# Mutations in a nanobody designed against a glutaredoxin domain-containing protein

The target is a glutaredoxin domain-containing protein: MKKVTVYSQPDCPPCTVVKAFLQEYKVEYEEKDIKKDKRARDELINKYQSYSTPTVVIGEEIVTGFDLEKLRKLLNL

The starting nanobody, numbered sequentially rather than by an antibody scheme, is: EVQLVESGGRLVRTGGSLRLSCAASGYTSSNYFDGWFRQAPGKEREVVAAITSSESFTWYADSVKGRFTISRDNAKNTVYLQMNSLKPEDTAVYYCARWQRETIGGRKTEWYYYWGQGTQVTVSS

Predicted starting complex, target first:
């Protein structure tokens, strides 16, 4: 199984939807809160060149922003 | 800035129906989404449904599939949640939210999030 990481923040509507989607399909994921974890914020910006939450990393693939159809495809759901 | 005003929450009996409305005003970008969320006492806010601006994509939480329908009227800039076959478990404060991409300073487009104040739905047995 490919590792799934969700970069999120508090009070983020699309973050909530993405997490609910992953949980519905029982996809295991690690969540990184960029407001509480400075290292996660720096990683999101510097490694993935993203300023958006949610950002979902699936192996080598990246989904920035809100795109459930792309998530479904990349996760074979 | 975007302002969201929910209406329609009230007390209903199990098995009843209710329609919530969320009127949006202010700047509307070409790339936005609307959703309904709810929070029951002592629980975290959870998503109920989401919809794209074009209505080309809708998403529903498993707990409400087949019972709730999200829709929109673009002429009125209003999002609706039709709730049928209501259960006591649906009791919560319901919030609408919009998230949209906005460009500030002509540099980089960012996501902006807006929440309504909430409307109480109570389903009695």
């Amino acid at each position: 199984m490919k590792k799934v990481t969700v970069y999120s923040q508090p009070d983020c509507p699309p973050c909530t939807v993405v997490k609910a989607f992953l949980q519905e399909y029982k996809v295991e994921y690690e969540e990184k809160d960029i407001k509480k974890d400075k290292r996660a914020r720096d990683e999101l910006i510097n490694k993935y060149q993203s300023y958006s939450t949610p950002t979902v990393v699936i192996g080598e693939e990246i989904v920035t922003g809100f795109d459930l159809e792309k998530l479904r495809k990349l996760l074979n759901l | 800035e975007v302002q969201l005003v929910e209406s329609g929450g009230r007390l209903v009996r199990t098995g009843g129906s209710l329609r919530l409305s969320c009127a949006a005003s202010g700047y509307t970008s070409s790339n936005y989404f609307d959703g309904w969320f709810r929070q029951a006492p002592g629980k975290e806010r959870e998503v109920v449904a989401a919809i794209t601006s074009s209505e080309s994509f809708t998403w529903y939480a498993d707990s409400v599939k087949g019972r709730f329908t999200i829709s929109r009227d673009n002429a009125k800039n209003t999002v609706y949640l039709q709730m049928n076959s209501l259960k006591p478990e649906d009791t919560a404060v319901y919030y609408c939210a919009r998230w949209q991409r906005e460009t500030i300073g002509g540099r980089k487009t960012e996501w902006y999030y807006y929440w309504g104040q909430g409307t109480q739905v109570t389903v009695s047995s």

All structures and outcomes here are computed rather than measured, and real binding may differ.

## Trp99Leu

Is Trp99Leu favourable or unfavourable for binding?

It is predicted to be unfavourable. In the starting design, which is the current lead, Trp99 of the binder's CDR3 loop rests against target Pro13, Pro14 and Phe66. With leucine, the nanobody cannot be placed reliably on the target. Leucine is hydrophobic too, but probably lacks the breadth to span these rings.

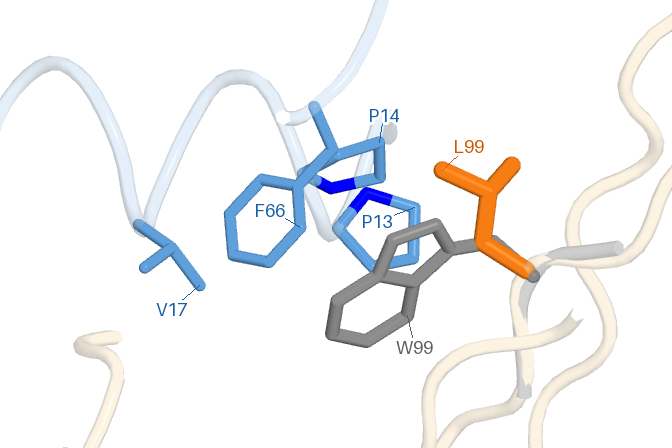
Trp99Leu is overlaid on the lead's pose, with the old side chain gray, the new one orange and target Pro13, Pro14, Val17 and Phe66 blue. These views use one predicted model apiece and draw its polar contacts as dashes; the text counts only contacts that most of the models share.

## Trp99Ile

What consequence should Trp99Ile have for target engagement?

Engagement is predicted to weaken. The indole that covers target Pro13, Pro14 and Phe66 gives way to a compact, branched side chain, and no dependable binding mode emerges. Hydrophobicity alone seems insufficient here, and the lead keeps tryptophan.

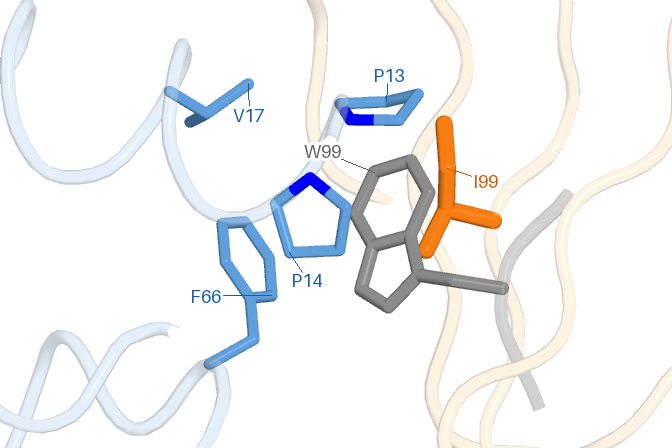
Trp99Ile is shown with target Pro13, Pro14, Val17 and Phe66.

## Arg101His

How does Arg101His alter the interaction between binder and target?

It leaves the predicted strength about the same. Neither residue makes a lasting target contact from this CDR3 position. Elsewhere, contacts around target Glu24 rearrange and binder Lys108 leaves target Tyr51, with no evident net effect. The mutation is not kept.

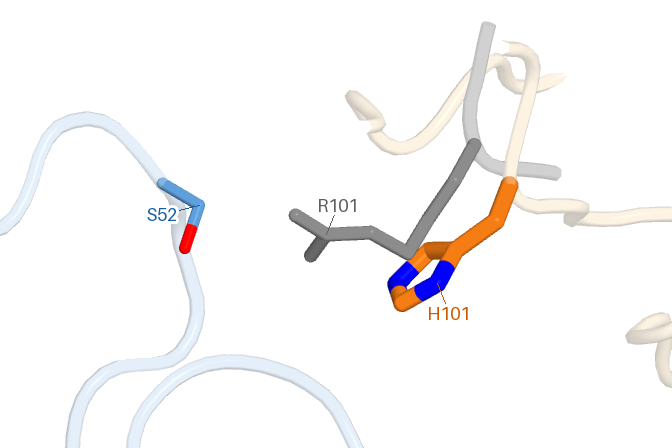
Arg101His is shown with target Ser52.

## Tyr113Ser

Does Tyr113Ser reduce the binder's affinity for the target?

Yes, predicted affinity falls. Tyr113 in CDR3 lies against target Cys12, Pro13 and Pro14 and hydrogen-bonds to target Thr53, including its backbone. The mutant's placement is uncertain. Serine retains a hydroxyl but has neither the ring nor its reach, which may explain the loss. The lead stands.

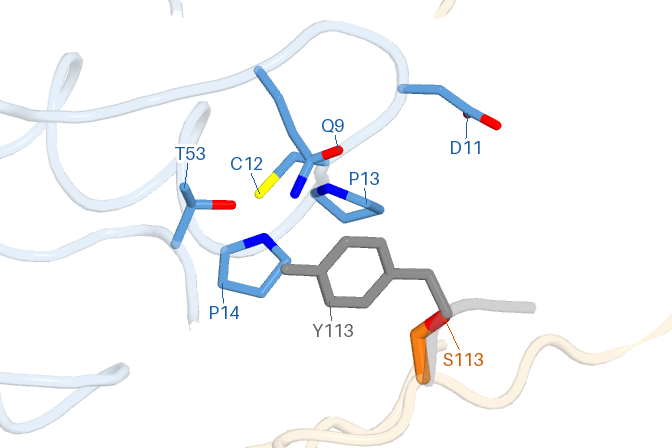
Tyr113Ser is shown with target Cys12, Pro13, Pro14 and Thr53.

## Trp99Val/Tyr113Leu

Does the pair Trp99Val/Tyr113Leu favour or disfavour binding?

It is expected to disfavour binding, and neither mutation is kept. Both CDR3 aromatics that meet target Pro13 and Pro14 become smaller aliphatic residues, and the complex has no trustworthy arrangement. Lost packing against the prolines is a plausible cause, though this mutant cannot apportion the effect between the positions.

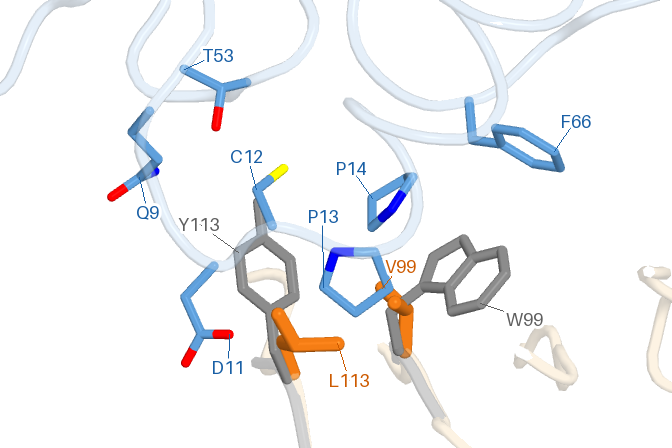
Trp99Val/Tyr113Leu is overlaid on the lead's pose near target Cys12, Pro13, Pro14, Thr53 and Phe66.

## Glu102Asp

What does Glu102Asp mean for target engagement?

The prediction is essentially unchanged. This CDR3 residue keeps its negative charge and has no stable target contact at either length. Binder Lys108 again leaves target Tyr51 at no apparent cost, suggesting that this contact matters little. The lead retains glutamate.

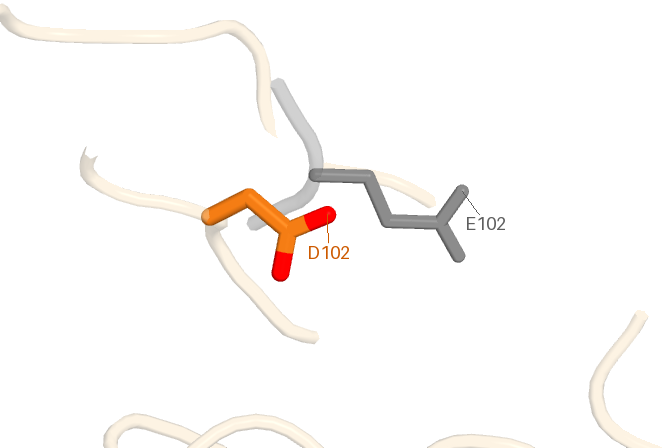
Glu102Asp is shown with no target residue close enough to draw.

## Gly105Pro/Tyr112Leu

How does Gly105Pro/Tyr112Leu change the interaction with the target?

The modelled interaction is enhanced, and this mutant becomes the current lead. Neither CDR3 position touches the target consistently, before or after, so contacts do not explain the gain. Proline restricts the backbone far more than glycine and might steady the loop, but neither mutation is tested alone.

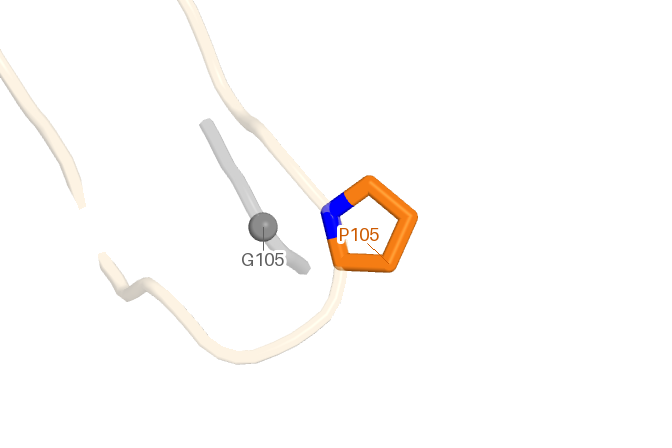
Gly105Pro is shown with the previous binder overlaid on the new pose and no target residue within drawing range.

## Trp111Asp

Does Trp111Asp lower affinity for the target?

No, it raises the predicted affinity and is carried forward. Trp111 in CDR3 leans on target Gly65, whereas aspartate has no regular partner. At target Glu24, binder Trp59 trades a hydrogen bond for packing, the backbone of binder Asp62 gains a hydrogen bond, and binder Lys65 loses its salt bridge. These exchanges offer no clear explanation; aspartate may simply suit a position exposed to water.

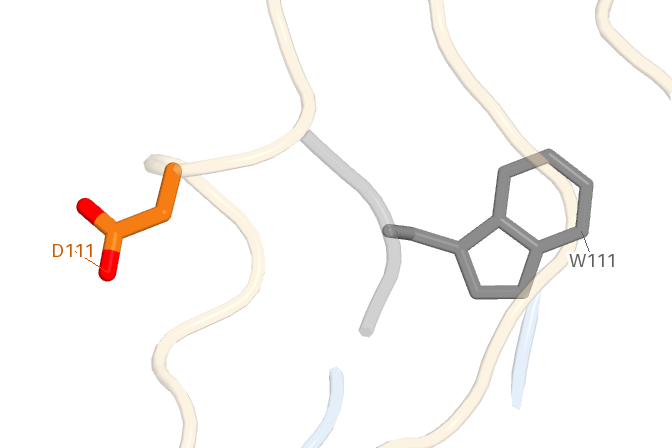
Trp111Asp is shown with the previous binder overlaid on the new pose and no target residue near enough to appear.

## Trp99Ile in the Asp111 background

Is Trp99Ile favourable or unfavourable now that CDR3 has changed?

It is predicted to be strongly unfavourable, so the lead stands. Binder Trp99 now covers target Pro13, Pro14, Val17 and Phe66, while isoleucine only grazes Pro14 and Phe66. The nanobody shifts: its framework Phe37 loses target Thr16 and Val17, and its Val47 loses Thr16. New contacts, such as binder Phe33 with target Val17, do not compensate. The indole appears to help seat the wider binding face.

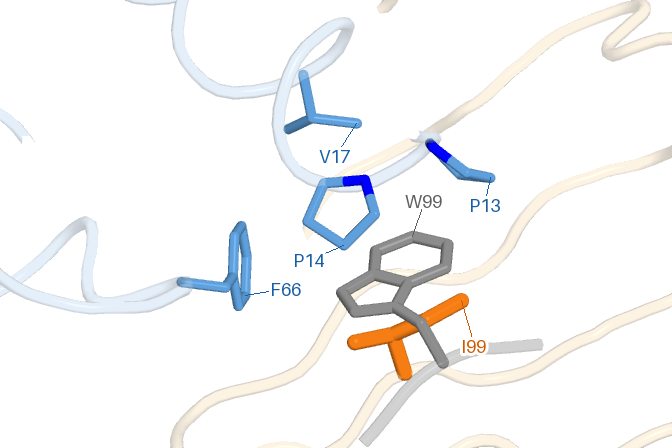
Trp99Ile is shown beside target Pro13, Pro14, Val17 and Phe66.

## Phe57Val

What should happen to target engagement with Phe57Val?

Stronger engagement is predicted, and the mutant becomes the current lead. Phe57 in CDR2 touches target Leu68, a contact that valine gives up. Meanwhile, binder Trp59 gains packing against target Phe21, and binder Arg101 forms a backbone-to-backbone hydrogen bond with target Phe66. Removing a bulky ring may let the rest of the interface settle more closely.

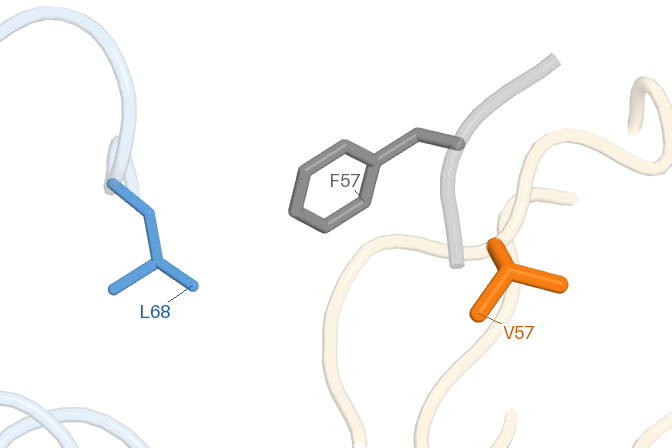
Phe57Val is shown with target Leu68.

## Tyr113Phe

How does Tyr113Phe affect the interaction between the two proteins?

It enhances the computed interaction and joins the lead. Before this mutation, binder Tyr113 contacts target Cys12 and Pro13 but no longer has its original hydrogen bonds to target Thr53. Phenylalanine keeps that packing and extends it to target Gln9 and Pro14, while binder Thr109 gains a hydrogen bond to the backbone of target Tyr51. Burying an unpaired hydroxyl is costly, so removing it may let the ring fit more snugly.

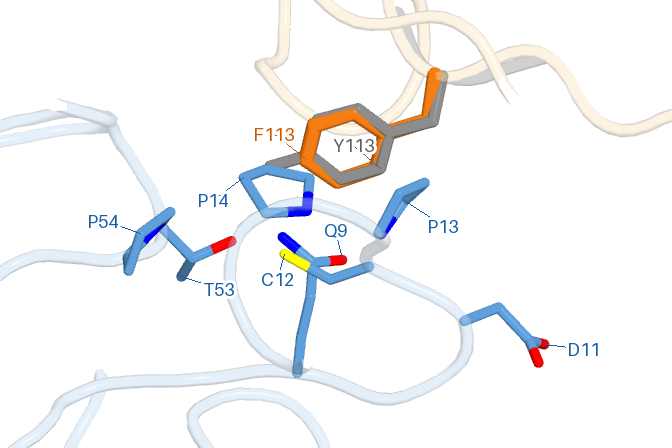
Tyr113Phe is shown with target Gln9, Cys12, Pro13, Pro14 and Thr53.

## Thr109Val

Does Thr109Val cost the binder affinity?

No, predicted affinity stays about level. Valine cannot make this CDR3 threonine's side-chain hydrogen bonds, and the link to the backbone of target Tyr51 gives way to packing against target Ile34, Arg41, Ile45 and Tyr51. Binder Thr103 also reaches Tyr51, and binder Glu110 touches target Lys35 and forms a salt bridge with Arg41. These gains may only offset the lost bond, so more contacts need not mean a better design. Threonine stays.

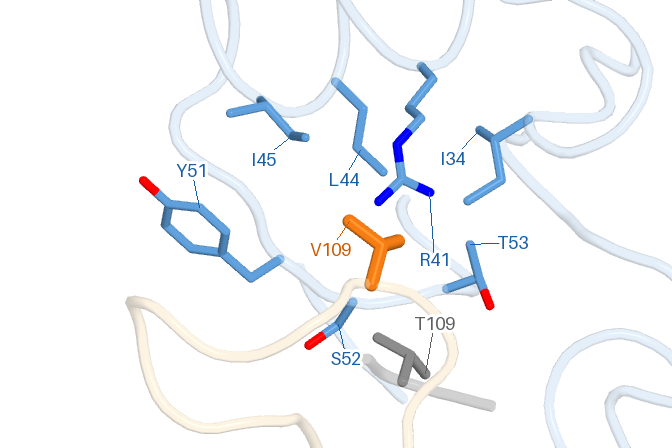
Thr109Val is shown with the previous binder overlaid on the new pose, near target Ile34, Arg41, Ile45 and Tyr51.

## Trp99Thr

Does Trp99Thr help or hinder binding?

It is predicted to hinder binding severely and is not kept. Of the tryptophan's target partners, Pro13, Pro14, Val17 and Phe66, threonine retains only Pro14. The nanobody moves, bringing its Phe33 onto Pro13, Pro14 and Val17, while its Arg101 loses the backbone bond to Phe66. As with leucine and isoleucine, a smaller side chain seems unable to bridge this patch.

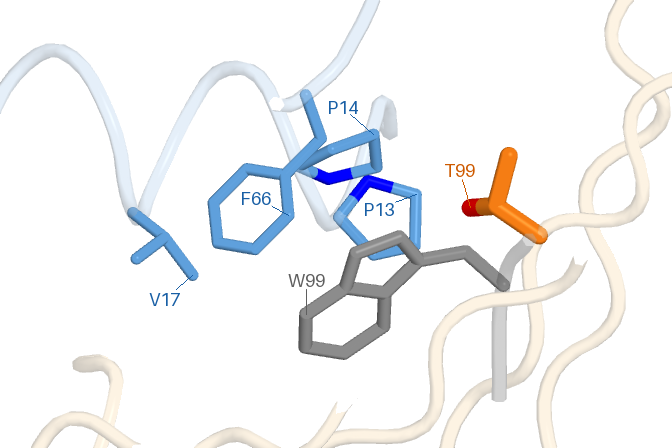
Trp99Thr is shown with target Pro13, Pro14, Val17 and Phe66.

## Phe113Arg

What is the likely consequence of Phe113Arg for target engagement?

Much weaker engagement is predicted. Binder Phe113 fits against target Gln9, Cys12, Pro13 and Pro14, whereas the arginine mutant finds no convincing placement. A flexible, charged side chain is probably a poor match for this largely nonpolar spot. The lead is unchanged.

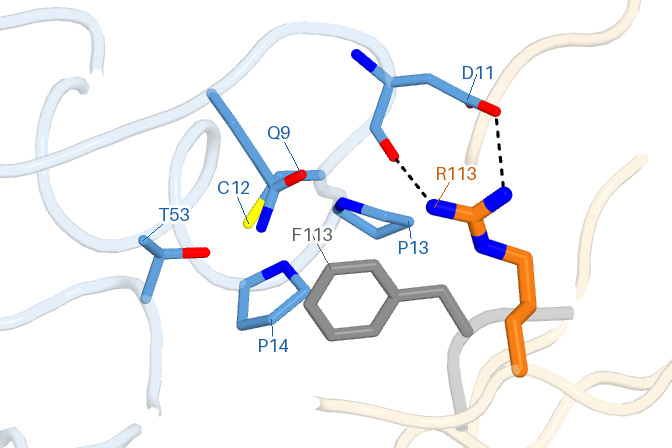
Phe113Arg is shown with target Gln9, Asp11, Cys12, Pro13 and Pro14.

## Thr58Trp

How does Thr58Trp alter the binder's interaction with the target?

The modelled interaction is diminished, so threonine stays. Thr58 in CDR2 only brushes target Leu68, and tryptophan finds no lasting contact despite its size. Binder Trp59 loses target Val17, binder Asp62 loses target Glu24, and binder Thr109 switches its hydrogen bond from the target backbone at Tyr51 to that at Thr53. The added bulk may unsettle its neighbours while contributing nothing itself.

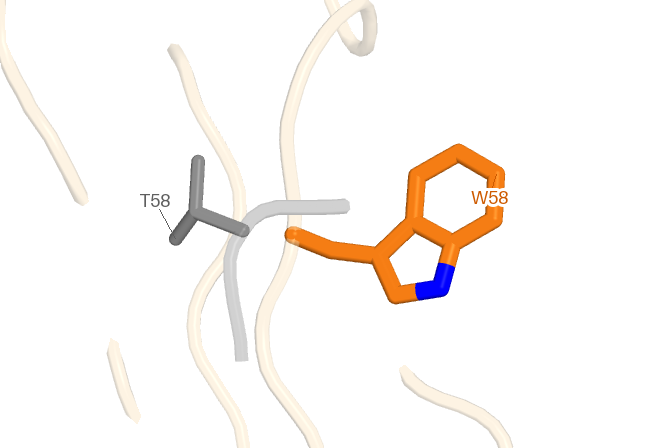
Thr58Trp is shown with no target residue close enough to draw.

## Phe113Leu

Does Phe113Leu reduce affinity for the target?

Yes, predicted affinity drops sharply, and the lead keeps phenylalanine. Without the ring against target Gln9, Cys12, Pro13 and Pro14, the binding mode becomes uncertain. Because leucine is also nonpolar, this suggests that the position needs aromatic shape and size, which fits the serine and arginine results too.

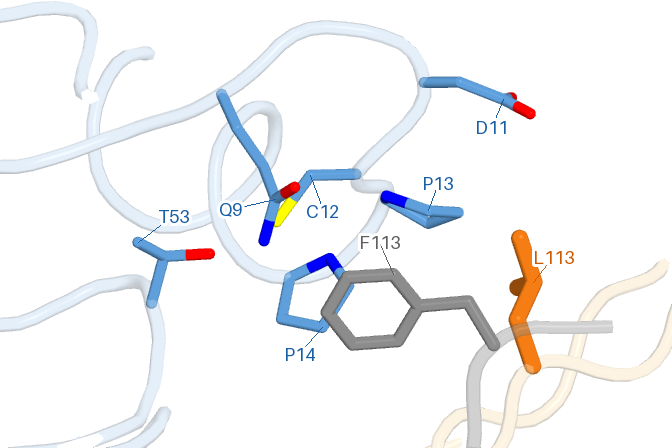
Phe113Leu is shown with target Gln9, Cys12, Pro13, Pro14 and Thr53.

## Trp59Ile

Is Trp59Ile favourable or unfavourable for binding?

Neither; it looks neutral in the prediction. Trp59 in CDR2 lies along a target helix, touching its Val17, Ala20, Phe21 and Glu24. Isoleucine keeps only Val17, and binder Asp62 also loses its contact with Glu24. Hydrophobic contact with Val17 may supply much of what this position offers. The lead retains tryptophan.

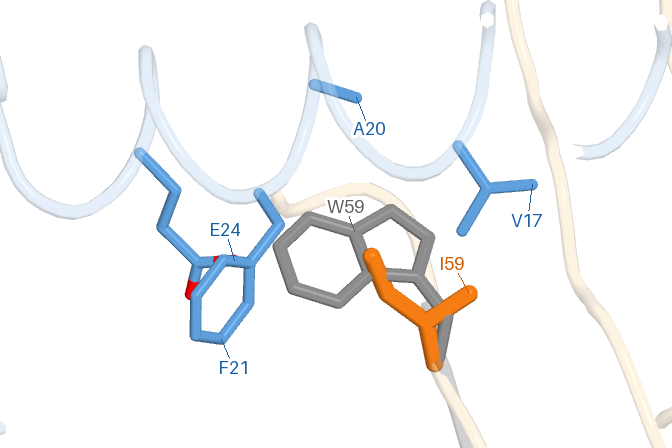
Trp59Ile is shown with target Val17, Ala20, Phe21 and Glu24.

## The resulting design

The best design overall carries Phe57Val/Gly105Pro/Trp111Asp/Tyr112Leu/Tyr113Phe. It is predicted to bind far better than the starting nanobody, and its interface is modelled with confidence.

Its sequence is: EVQLVESGGRLVRTGGSLRLSCAASGYTSSNYFDGWFRQAPGKEREVVAAITSSESVTWYADSVKGRFTISRDNAKNTVYLQMNSLKPEDTAVYYCARWQRETIPGRKTEDLFYWGQGTQVTVSS

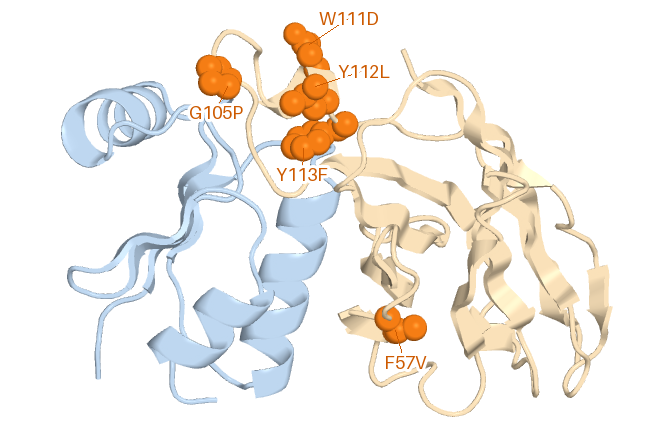
The whole final complex shows the target in pale blue, the binder in pale orange and the side chains that differ from the start as orange spheres.

## What this target wants from a binder

The predictions favour aromatic rings around target Pro13 and Pro14. Binder position 99 does best with tryptophan, which also reaches target Val17 and Phe66, and binder position 113 with phenylalanine, ahead of tyrosine. Binder Phe33, Phe37, Val47, Ala97 and Trp115 complete this hydrophobic patch, although their importance is untested.

Around the patch, the final model has hydrogen bonds to the target backbone at Asp11, Tyr51 and Phe66, and salt bridges from binder Lys65, Arg101 and Glu110 to target Glu24, Asp67 and Lys35, respectively. The periphery appears more tolerant: the binder accepts isoleucine at 59 and valine at 109. The predictions also favour valine at binder position 57 and aspartate at 111 over the original aromatics, along with Pro105 and Leu112 as a pair.

They argue against smaller, non-aromatic residues at binder position 99, any loss of the ring at 113, and a bulky tryptophan at 58.